# Mutating a nanobody against a Bro-N domain-containing protein

Target, Bro-N domain-containing protein: MNELKLFENRQIRSTWDDEKEEWFFSIVDIVGALTESSNPRRYWSDLKRKITDEESGIELYEKIVQLKMQSSNGKFYSTDAADMAGIFRIIQSIPSPKAEPFKLWL

Starting nanobody (both chains are numbered sequentially): QVQLVESGGGLVQPGGSLRLSCVASGFISYITMANWFRQAPGKEREFVAGVDAGGTDTYYADSVKGRFTVSRDDAKNTVYLQMNSLKPEDTGVYYCKRWDIRLDTPLWGQGTQVTVSS

Predicted complex (target, then binder):
Amino acid sequence: MNELKLFENRQIRSTWDDEKEEWFFSIVDIVGALTESSNPRRYWSDLKRKITDEESGIELYEKIVQLKMQSSNGKFYSTDAADMAGIFRIIQSIPSPKAEPFKLWL
Amino acid sequence: QVQLVESGGGLVQPGGSLRLSCVASGFISYITMANWFRQAPGKEREFVAGVDAGGTDTYYADSVKGRFTVSRDDAKNTVYLQMNSLKPEDTGVYYCKRWDIRLDTPLWGQGTQVTVSS
Repeated sequence: MNELKLFENRQIRSTWDDEKEEWFFSIVDIVGALTESSNPRRYWSDLKRKITDEESGIELYEKIVQLKMQSSNGKFYSTDAADMAGIFRIIQSIPSPKAEPFKLWL
Repeated sequence: QVQLVESGGGLVQPGGSLRLSCVASGFISYITMANWFRQAPGKEREFVAGVDAGGTDTYYADSVKGRFTVSRDDAKNTVYLQMNSLKPEDTGVYYCKRWDIRLDTPLWGQGTQVTVSS
């Protein structure tokens, strides 16, 4: 089940997985909401490289999935997504005053 | 039930090359990162290389940077490890690993032996 969720008027794409009973969230949308970057895809790409270090960074990336999610033009594109636990890990690496309000919003 | 099967190992002289393959069989519900690990006798299993789910980002242990290249072909459910300029210290059993998102557990292959010796 796909949804557009709102955090401070920013859209966060999400997909419900019936078998796991978990939400998966678009990482790029979250990066955009927390950083207000003009290029959240590039920010996420740079962030992936920065939080990769020893084995702990690899553990995080192992659980990131590619999901097709609908963009603003109506078409579906593959994008990086993670469940709530993965999202919490990722936002720890984003310096933003919105990180704590975002955690409560989840 | 997804199974991972490695192949392509063997005996090679120092400076030589090998290409390992890891084929996933069964139904794969999610495209996720694929990793290679290795284990030498008497040592712990160590990370070698990984390629993310999108196939654009690759990661390498310092000991193999510049010599090994990891890649994936999701249409064939296969991940590759190209190993060049092999050294005796590269000897070991090479395992591929993925995360099973549905079961929330690691998936390991049974491994393929790589031996670098003159």

All structures and outcomes here are computed predictions, untested by experiment.

1. When I31K and I101L are applied to the starting nanobody, our first baseline, predicted binding stays about the same. In CDR1, Lys31 keeps the backbone hydrogen bond to target Gln66 and adds salt bridges to target Asp17 and Glu19. In CDR3, Leu101 packs against target Glu19, Lys20 and Val65. The pose shifts, however, and binder Tyr30 loses several contacts, perhaps cancelling the gains. The baseline stands.

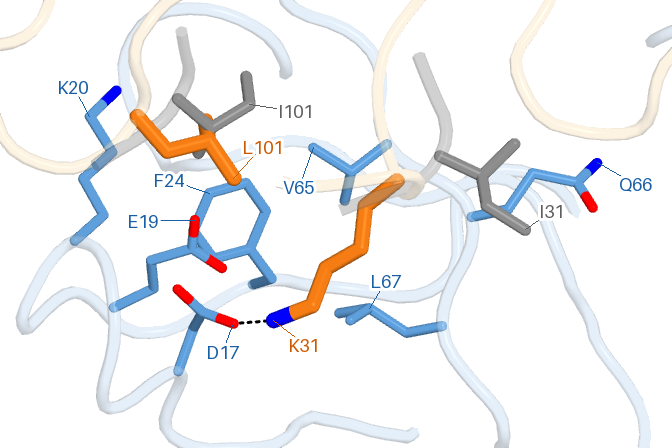
I31K and I101L near target Asp17, Glu19, Lys20 and Gln66, with old side chains gray, new ones orange and target residues blue. In every panel, a dashed line is a polar contact in that particular model; the text counts only contacts that most of the models share.

2. The Y30R, N35Y, I101L mutant is predicted to bind far worse, with no reliable pose. Binder Tyr30 had hydrogen-bonded to target Asp17 and packed against Phe24, Val65 and Leu67, while binder Asn35 hydrogen-bonded to target Glu62. Since I101L was tolerated in mutant 1, suspicion falls on the two CDR1 mutations.

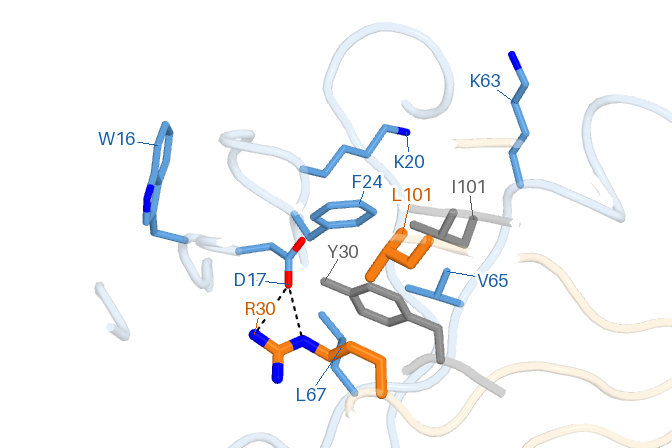
I101L and Y30R near target Asp17, Lys20, Phe24 and Val65.

3. The binder is changed by Y30D, I31L and D57E. What follows is a large predicted impairment, and the pose becomes uncertain. Asp30 would put a negative charge near target Asp17. In CDR2, Glu57 keeps the charge that paired with target Lys48 and Arg49, but its extra length may not fit.

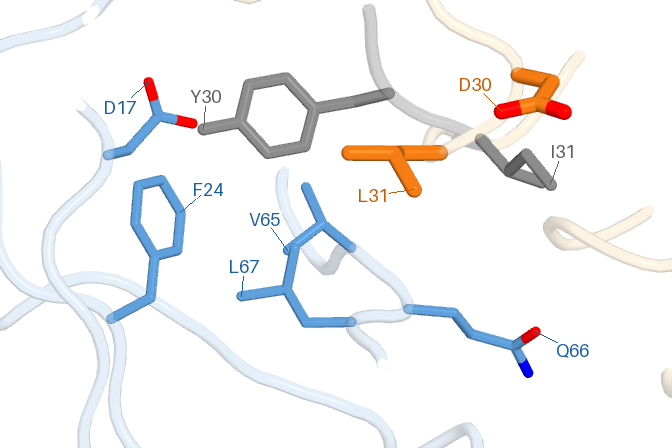
I31L and Y30D near target Asp17, Val65, Gln66 and Leu67.

4. Under I31K, G54R and Y59I, predicted affinity moves upward. In CDR2, Gly54 only grazed target Gln66, whereas Arg54 packs against it and forms a salt bridge with target Asp80, despite lying near the positive Lys48. Lys31 and Ile59 retain their predecessors' contacts, the latter with target Thr52 and Tyr61. Binder Asp52 trades its bridge to target Lys48 for packing on Tyr61. No mutation can claim sole credit, and all three enter the baseline.

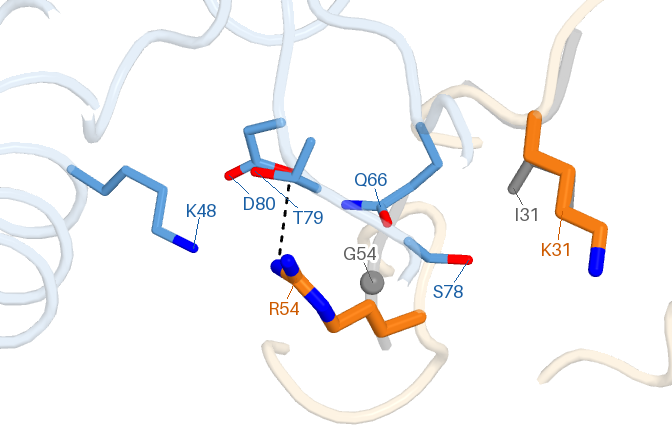
I31K and G54R near target Lys48, Gln66 and Asp80.

5. I'd call Y30S with R54G neutral for predicted binding. Ser30 gives up the tyrosine's contacts with target Asp17, Val65 and Leu67, and Gly54 drops the bridge to target Asp80. Binder Lys31 now pairs with target Asp17 and Glu19, which may compensate. The baseline is unchanged.

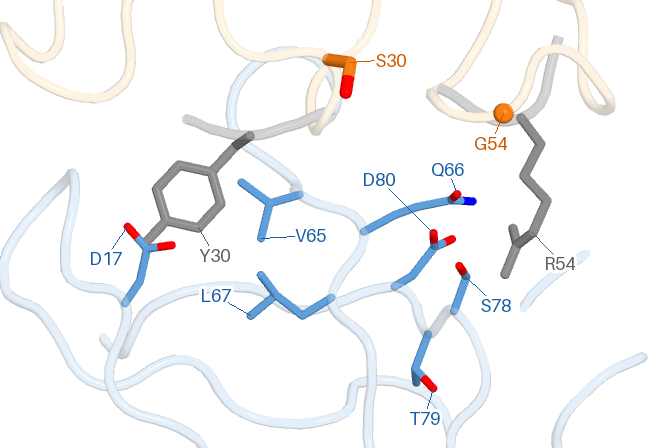
R54G and Y30S near target Asp17, Val65, Leu67 and Asp80.

6. Mutant K31R, R54N behaves in the prediction as a weaker binder. Arg31 contacts target Gln66 just as lysine did, while Asn54 hardly reaches that residue and loses the bridge to target Asp80. Binder Asp57 gains a bridge to target Arg49, but this apparently does not make up the difference.

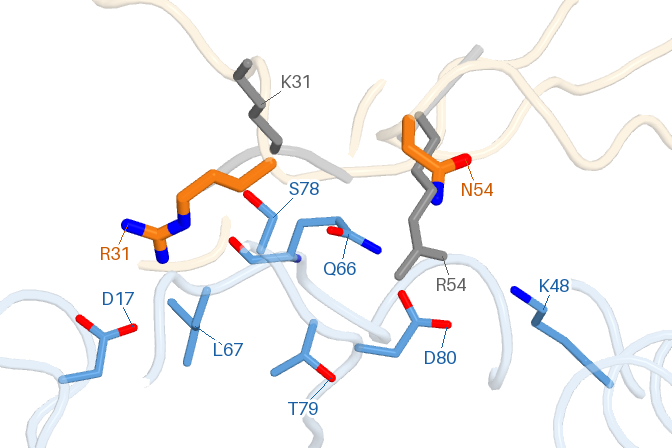
K31R and R54N near target Lys48, Gln66 and Asp80.

7. When R54D and R102S are applied, binding is expected to weaken. In CDR3, Ser102 preserves the packing against target Glu19 and adds a hydrogen bond. The likelier cost is Asp54, which replaces a salt-bridge partner of target Asp80 with a residue of like charge.

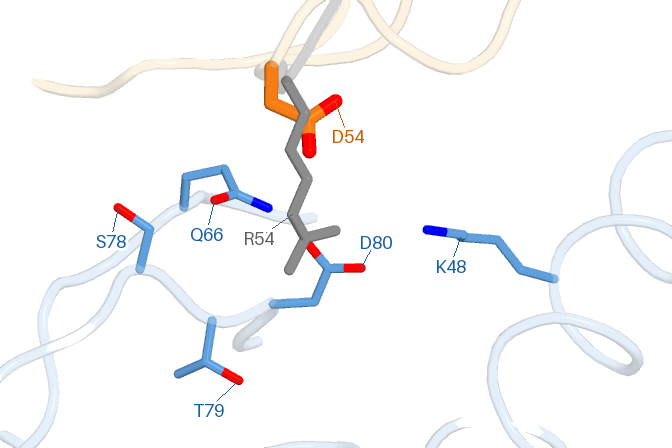
R54D near target Lys48, Gln66 and Asp80.

8. The Y30F, K97G, R102Y mutant is predicted to bind much worse and has no dependable pose. Phe30 lacks the hydroxyl for bonding to target Asp17, and Tyr102 removes a positive charge beside target Glu19. Gly97 deletes the CDR3 side chain that packed and paired with target Glu62, plausibly the heaviest loss.

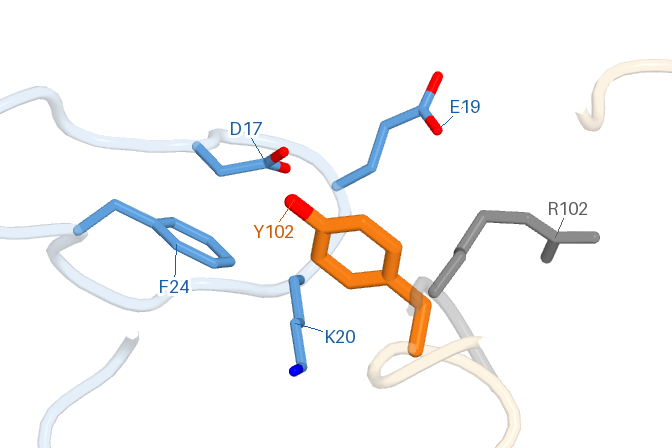
R102Y laid onto the baseline's pose, near target Asp17, Glu19, Lys20 and Phe24.

9. The binder is changed by K31D and P106A, with essentially no net effect on predicted binding. Asp31 keeps the packing and backbone hydrogen bond with target Gln66, and neither residue at CDR3 position 106 makes lasting contact. A backbone bond does not need a particular side chain, which may explain why this pose tolerates a charge reversal. We keep the baseline.

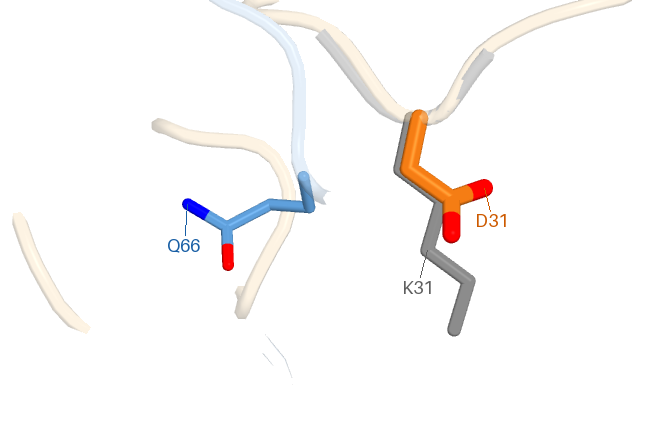
K31D beside target Gln66.

10. Under Y30W, D57S and R102T, computed affinity falls sharply. Trp30 packs against target Asp17, Phe24, Val65 and Leu67 but loses the tyrosine's hydrogen bond, while Thr102 gains one to target Glu19. Ser57 forfeits the salt bridge to target Lys48. That lost charge pair is a reasonable suspect, and broad aromatic packing does not rescue the mutant.

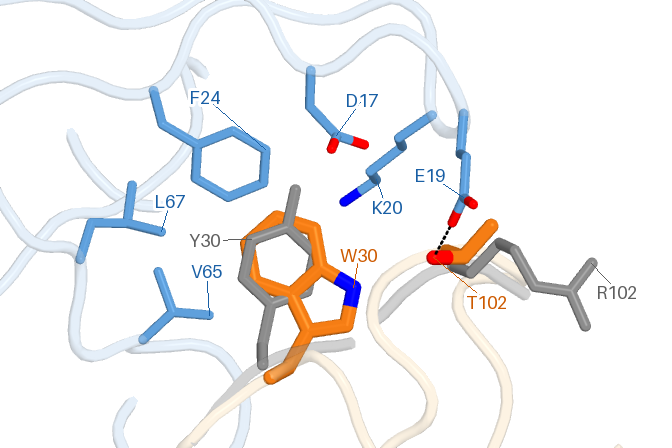
Y30W and R102T near target Asp17, Glu19, Phe24 and Leu67.

11. I'd call Y30S, K31N and T32G a losing combination for predicted binding. Ser30 again sheds the tyrosine's contacts, and Gly32 loses the threonine's packing on target Val65. Asn31 keeps the backbone bond to target Gln66 but cannot form the salt bridges that accompanied Ser30 in mutant 5. Binder Asp52 also ends up near the like-charged target Asp80.

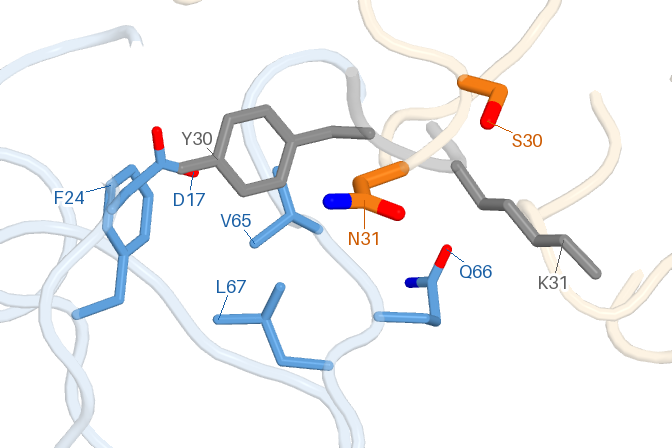
K31N and Y30S near target Asp17, Val65, Gln66 and Leu67.

12. Mutant M33L, N35K, I59Q is modelled as a severely compromised binder with no trustworthy pose. Binder Met33 had packed against target Tyr61 and Glu62, Asn35 had bonded to Glu62, and Ile59 had rested on target Thr52 and Tyr61. Lysine complements glutamate in charge, but may be too long here. All three mutations affect one helical patch, so blame cannot be divided.

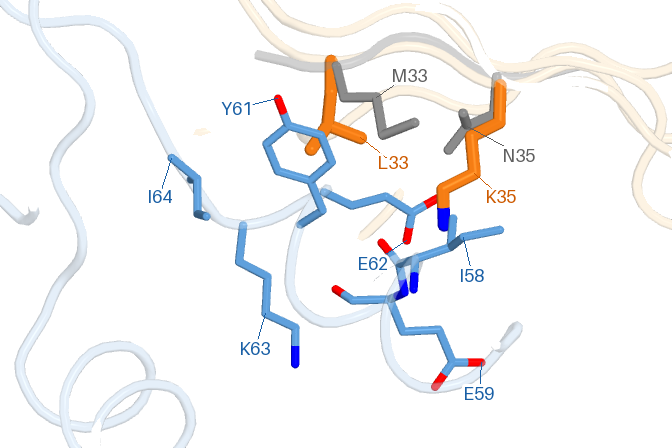
M33L and N35K laid onto the baseline's pose, near target Tyr61, Glu62 and Ile64.

13. When Y30L, T32Y, N35K and D57Q are applied, binding should weaken greatly, and the model finds no convincing pose. Leu30 cannot hydrogen-bond to target Asp17, and Tyr32 adds bulk where threonine met target Val65. Positions 35 and 57, the partners of target Glu62 and Lys48, have each been altered in earlier large losses.

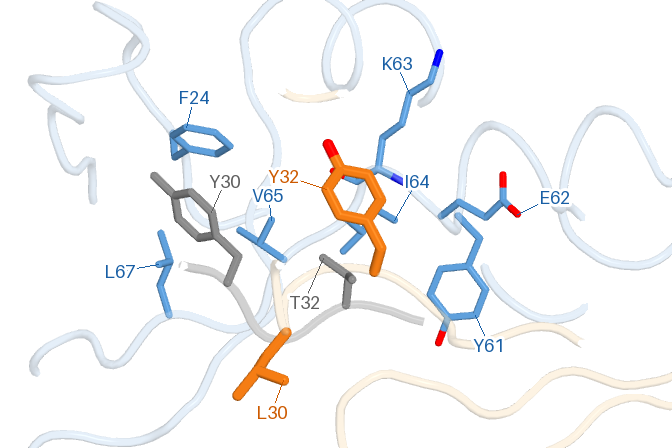
T32Y and Y30L laid onto the baseline's pose, near target Phe24, Val65 and Leu67.

14. The M33I, D52V, R54N, K97L mutant is expected to bind far worse, and its placement is uncertain. Val52 cannot repeat the aspartate's hydrogen bond to target Tyr61, and branched Ile33 may fit that ring less well than methionine. Asn54 and Leu97 remove the charges that paired with target Asp80 and Glu62. Losing several polar partners together is a plausible cause.

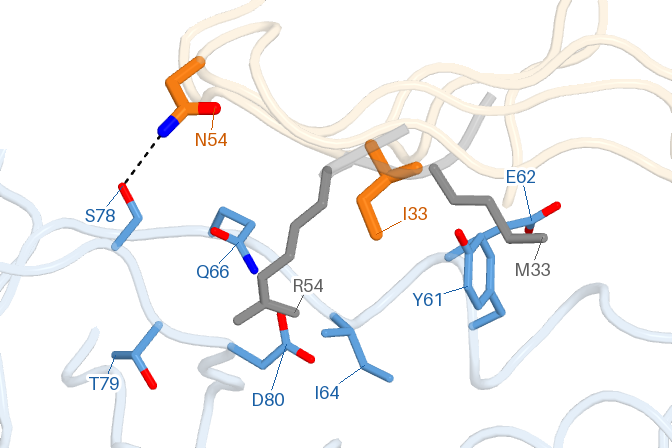
M33I and R54N near target Tyr61, Glu62, Gln66 and Asp80.

15. The binder is changed by K31S, N35D, D52I and I101L. Predicted binding suffers heavily, leaving no credible pose. Asp35 would face the like-charged target Glu62, and Ile52 lacks a polar group for target Tyr61. These seem likelier causes than the mutations at 31 and 101, where substitutions have been tolerated.

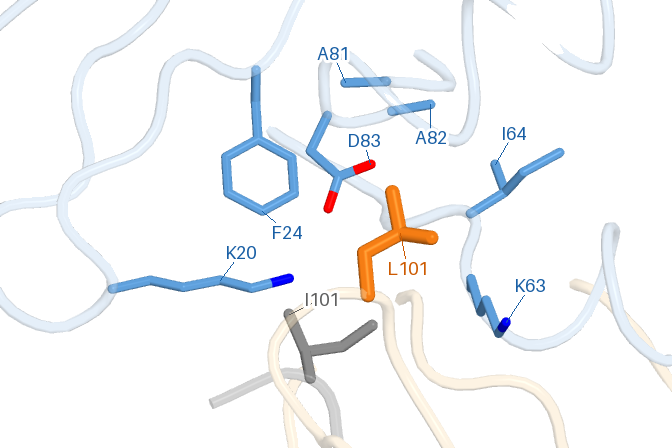
I101L laid onto the baseline's pose, near target Lys20, Phe24 and Lys63.

16. Under Y30I, R54G, I101L and R102H, predicted affinity rises. Ile30 makes no lasting contact, while Gly54 and His102 only brush target Gln66 and Glu19, respectively. Leu101 trades target Phe24, Lys63 and a backbone bond to Lys20 for packing on Glu19 and Lys20, keeping Val65. Binder Phe27 and Ser29 now reach target Glu19, and binder Lys31 pairs with target Asp17. This resembles mutant 1, with Tyr30 now gone, so the benefit may lie in how the loops settle together. This mutant becomes the baseline.

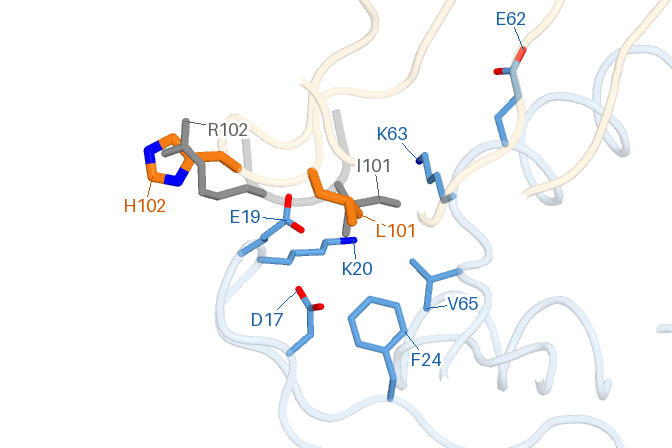
I101L and R102H near target Glu19, Lys20, Phe24 and Val65.

17. I'd call F27D with K97H a winner for predicted binding. In CDR1, Asp27 loses the phenylalanine's packing on target Glu19, where binder Lys31 now packs. His97 still rests against target Glu62, with a hydrogen bond replacing the salt bridge. Binder Met33 shifts from target Glu62 to Ile64, and binder Asn35 from Glu62 to Tyr61. These exchanges do not clearly explain the gain. Both mutations are kept.

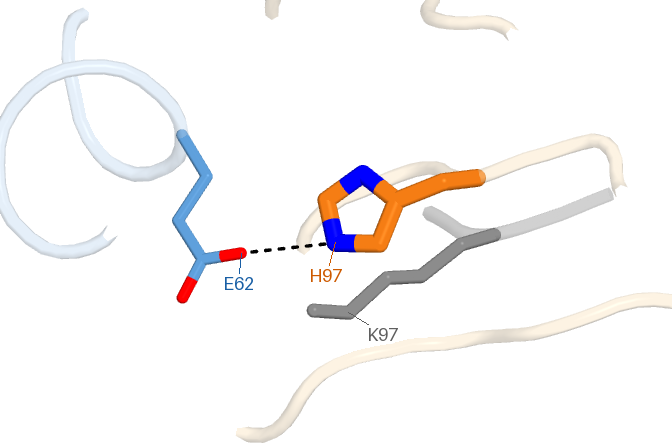
K97H beside target Glu62.

Mutant 17 is the best design overall, with a confidently modelled interface and far better predicted binding than the start. It carries F27D, Y30I, I31K, Y59I, K97H, I101L and R102H.

Final nanobody: QVQLVESGGGLVQPGGSLRLSCVASGDISIKTMANWFRQAPGKEREFVAGVDAGGTDTIYADSVKGRFTVSRDDAKNTVYLQMNSLKPEDTGVYYCHRWDLHLDTPLWGQGTQVTVSS

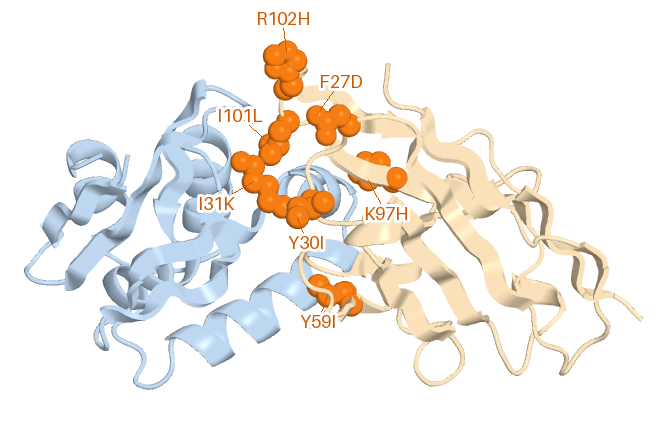
The final complex, with the target pale blue, the binder pale orange and side chains that differ from the start as orange spheres.

At the target's helical patch around Tyr61 and Glu62, the predictions favor hydrophobic packing from binder Met33, Ile59, Trp99 and framework Phe37 and Phe47, with hydrogen bonds from Asn35 and His97. Target Lys48 and Arg49 are matched by binder Asp57. At the target's Asp17 to Lys20 stretch, the favored partners are a positive Lys31, a small polar Ser29, an aliphatic Leu101 and an acidic Asp104. Target Gln66 takes backbone hydrogen bonds from binder positions 31 and 53. Neither an aromatic at 30 nor an arginine at 54 is needed in this final arrangement.

The predictions argue against replacing binder Met33, Asn35, Asp52 or Asp57, or putting a nonpolar residue at 97. Every mutant that did so fared far worse, although each carried other mutations too.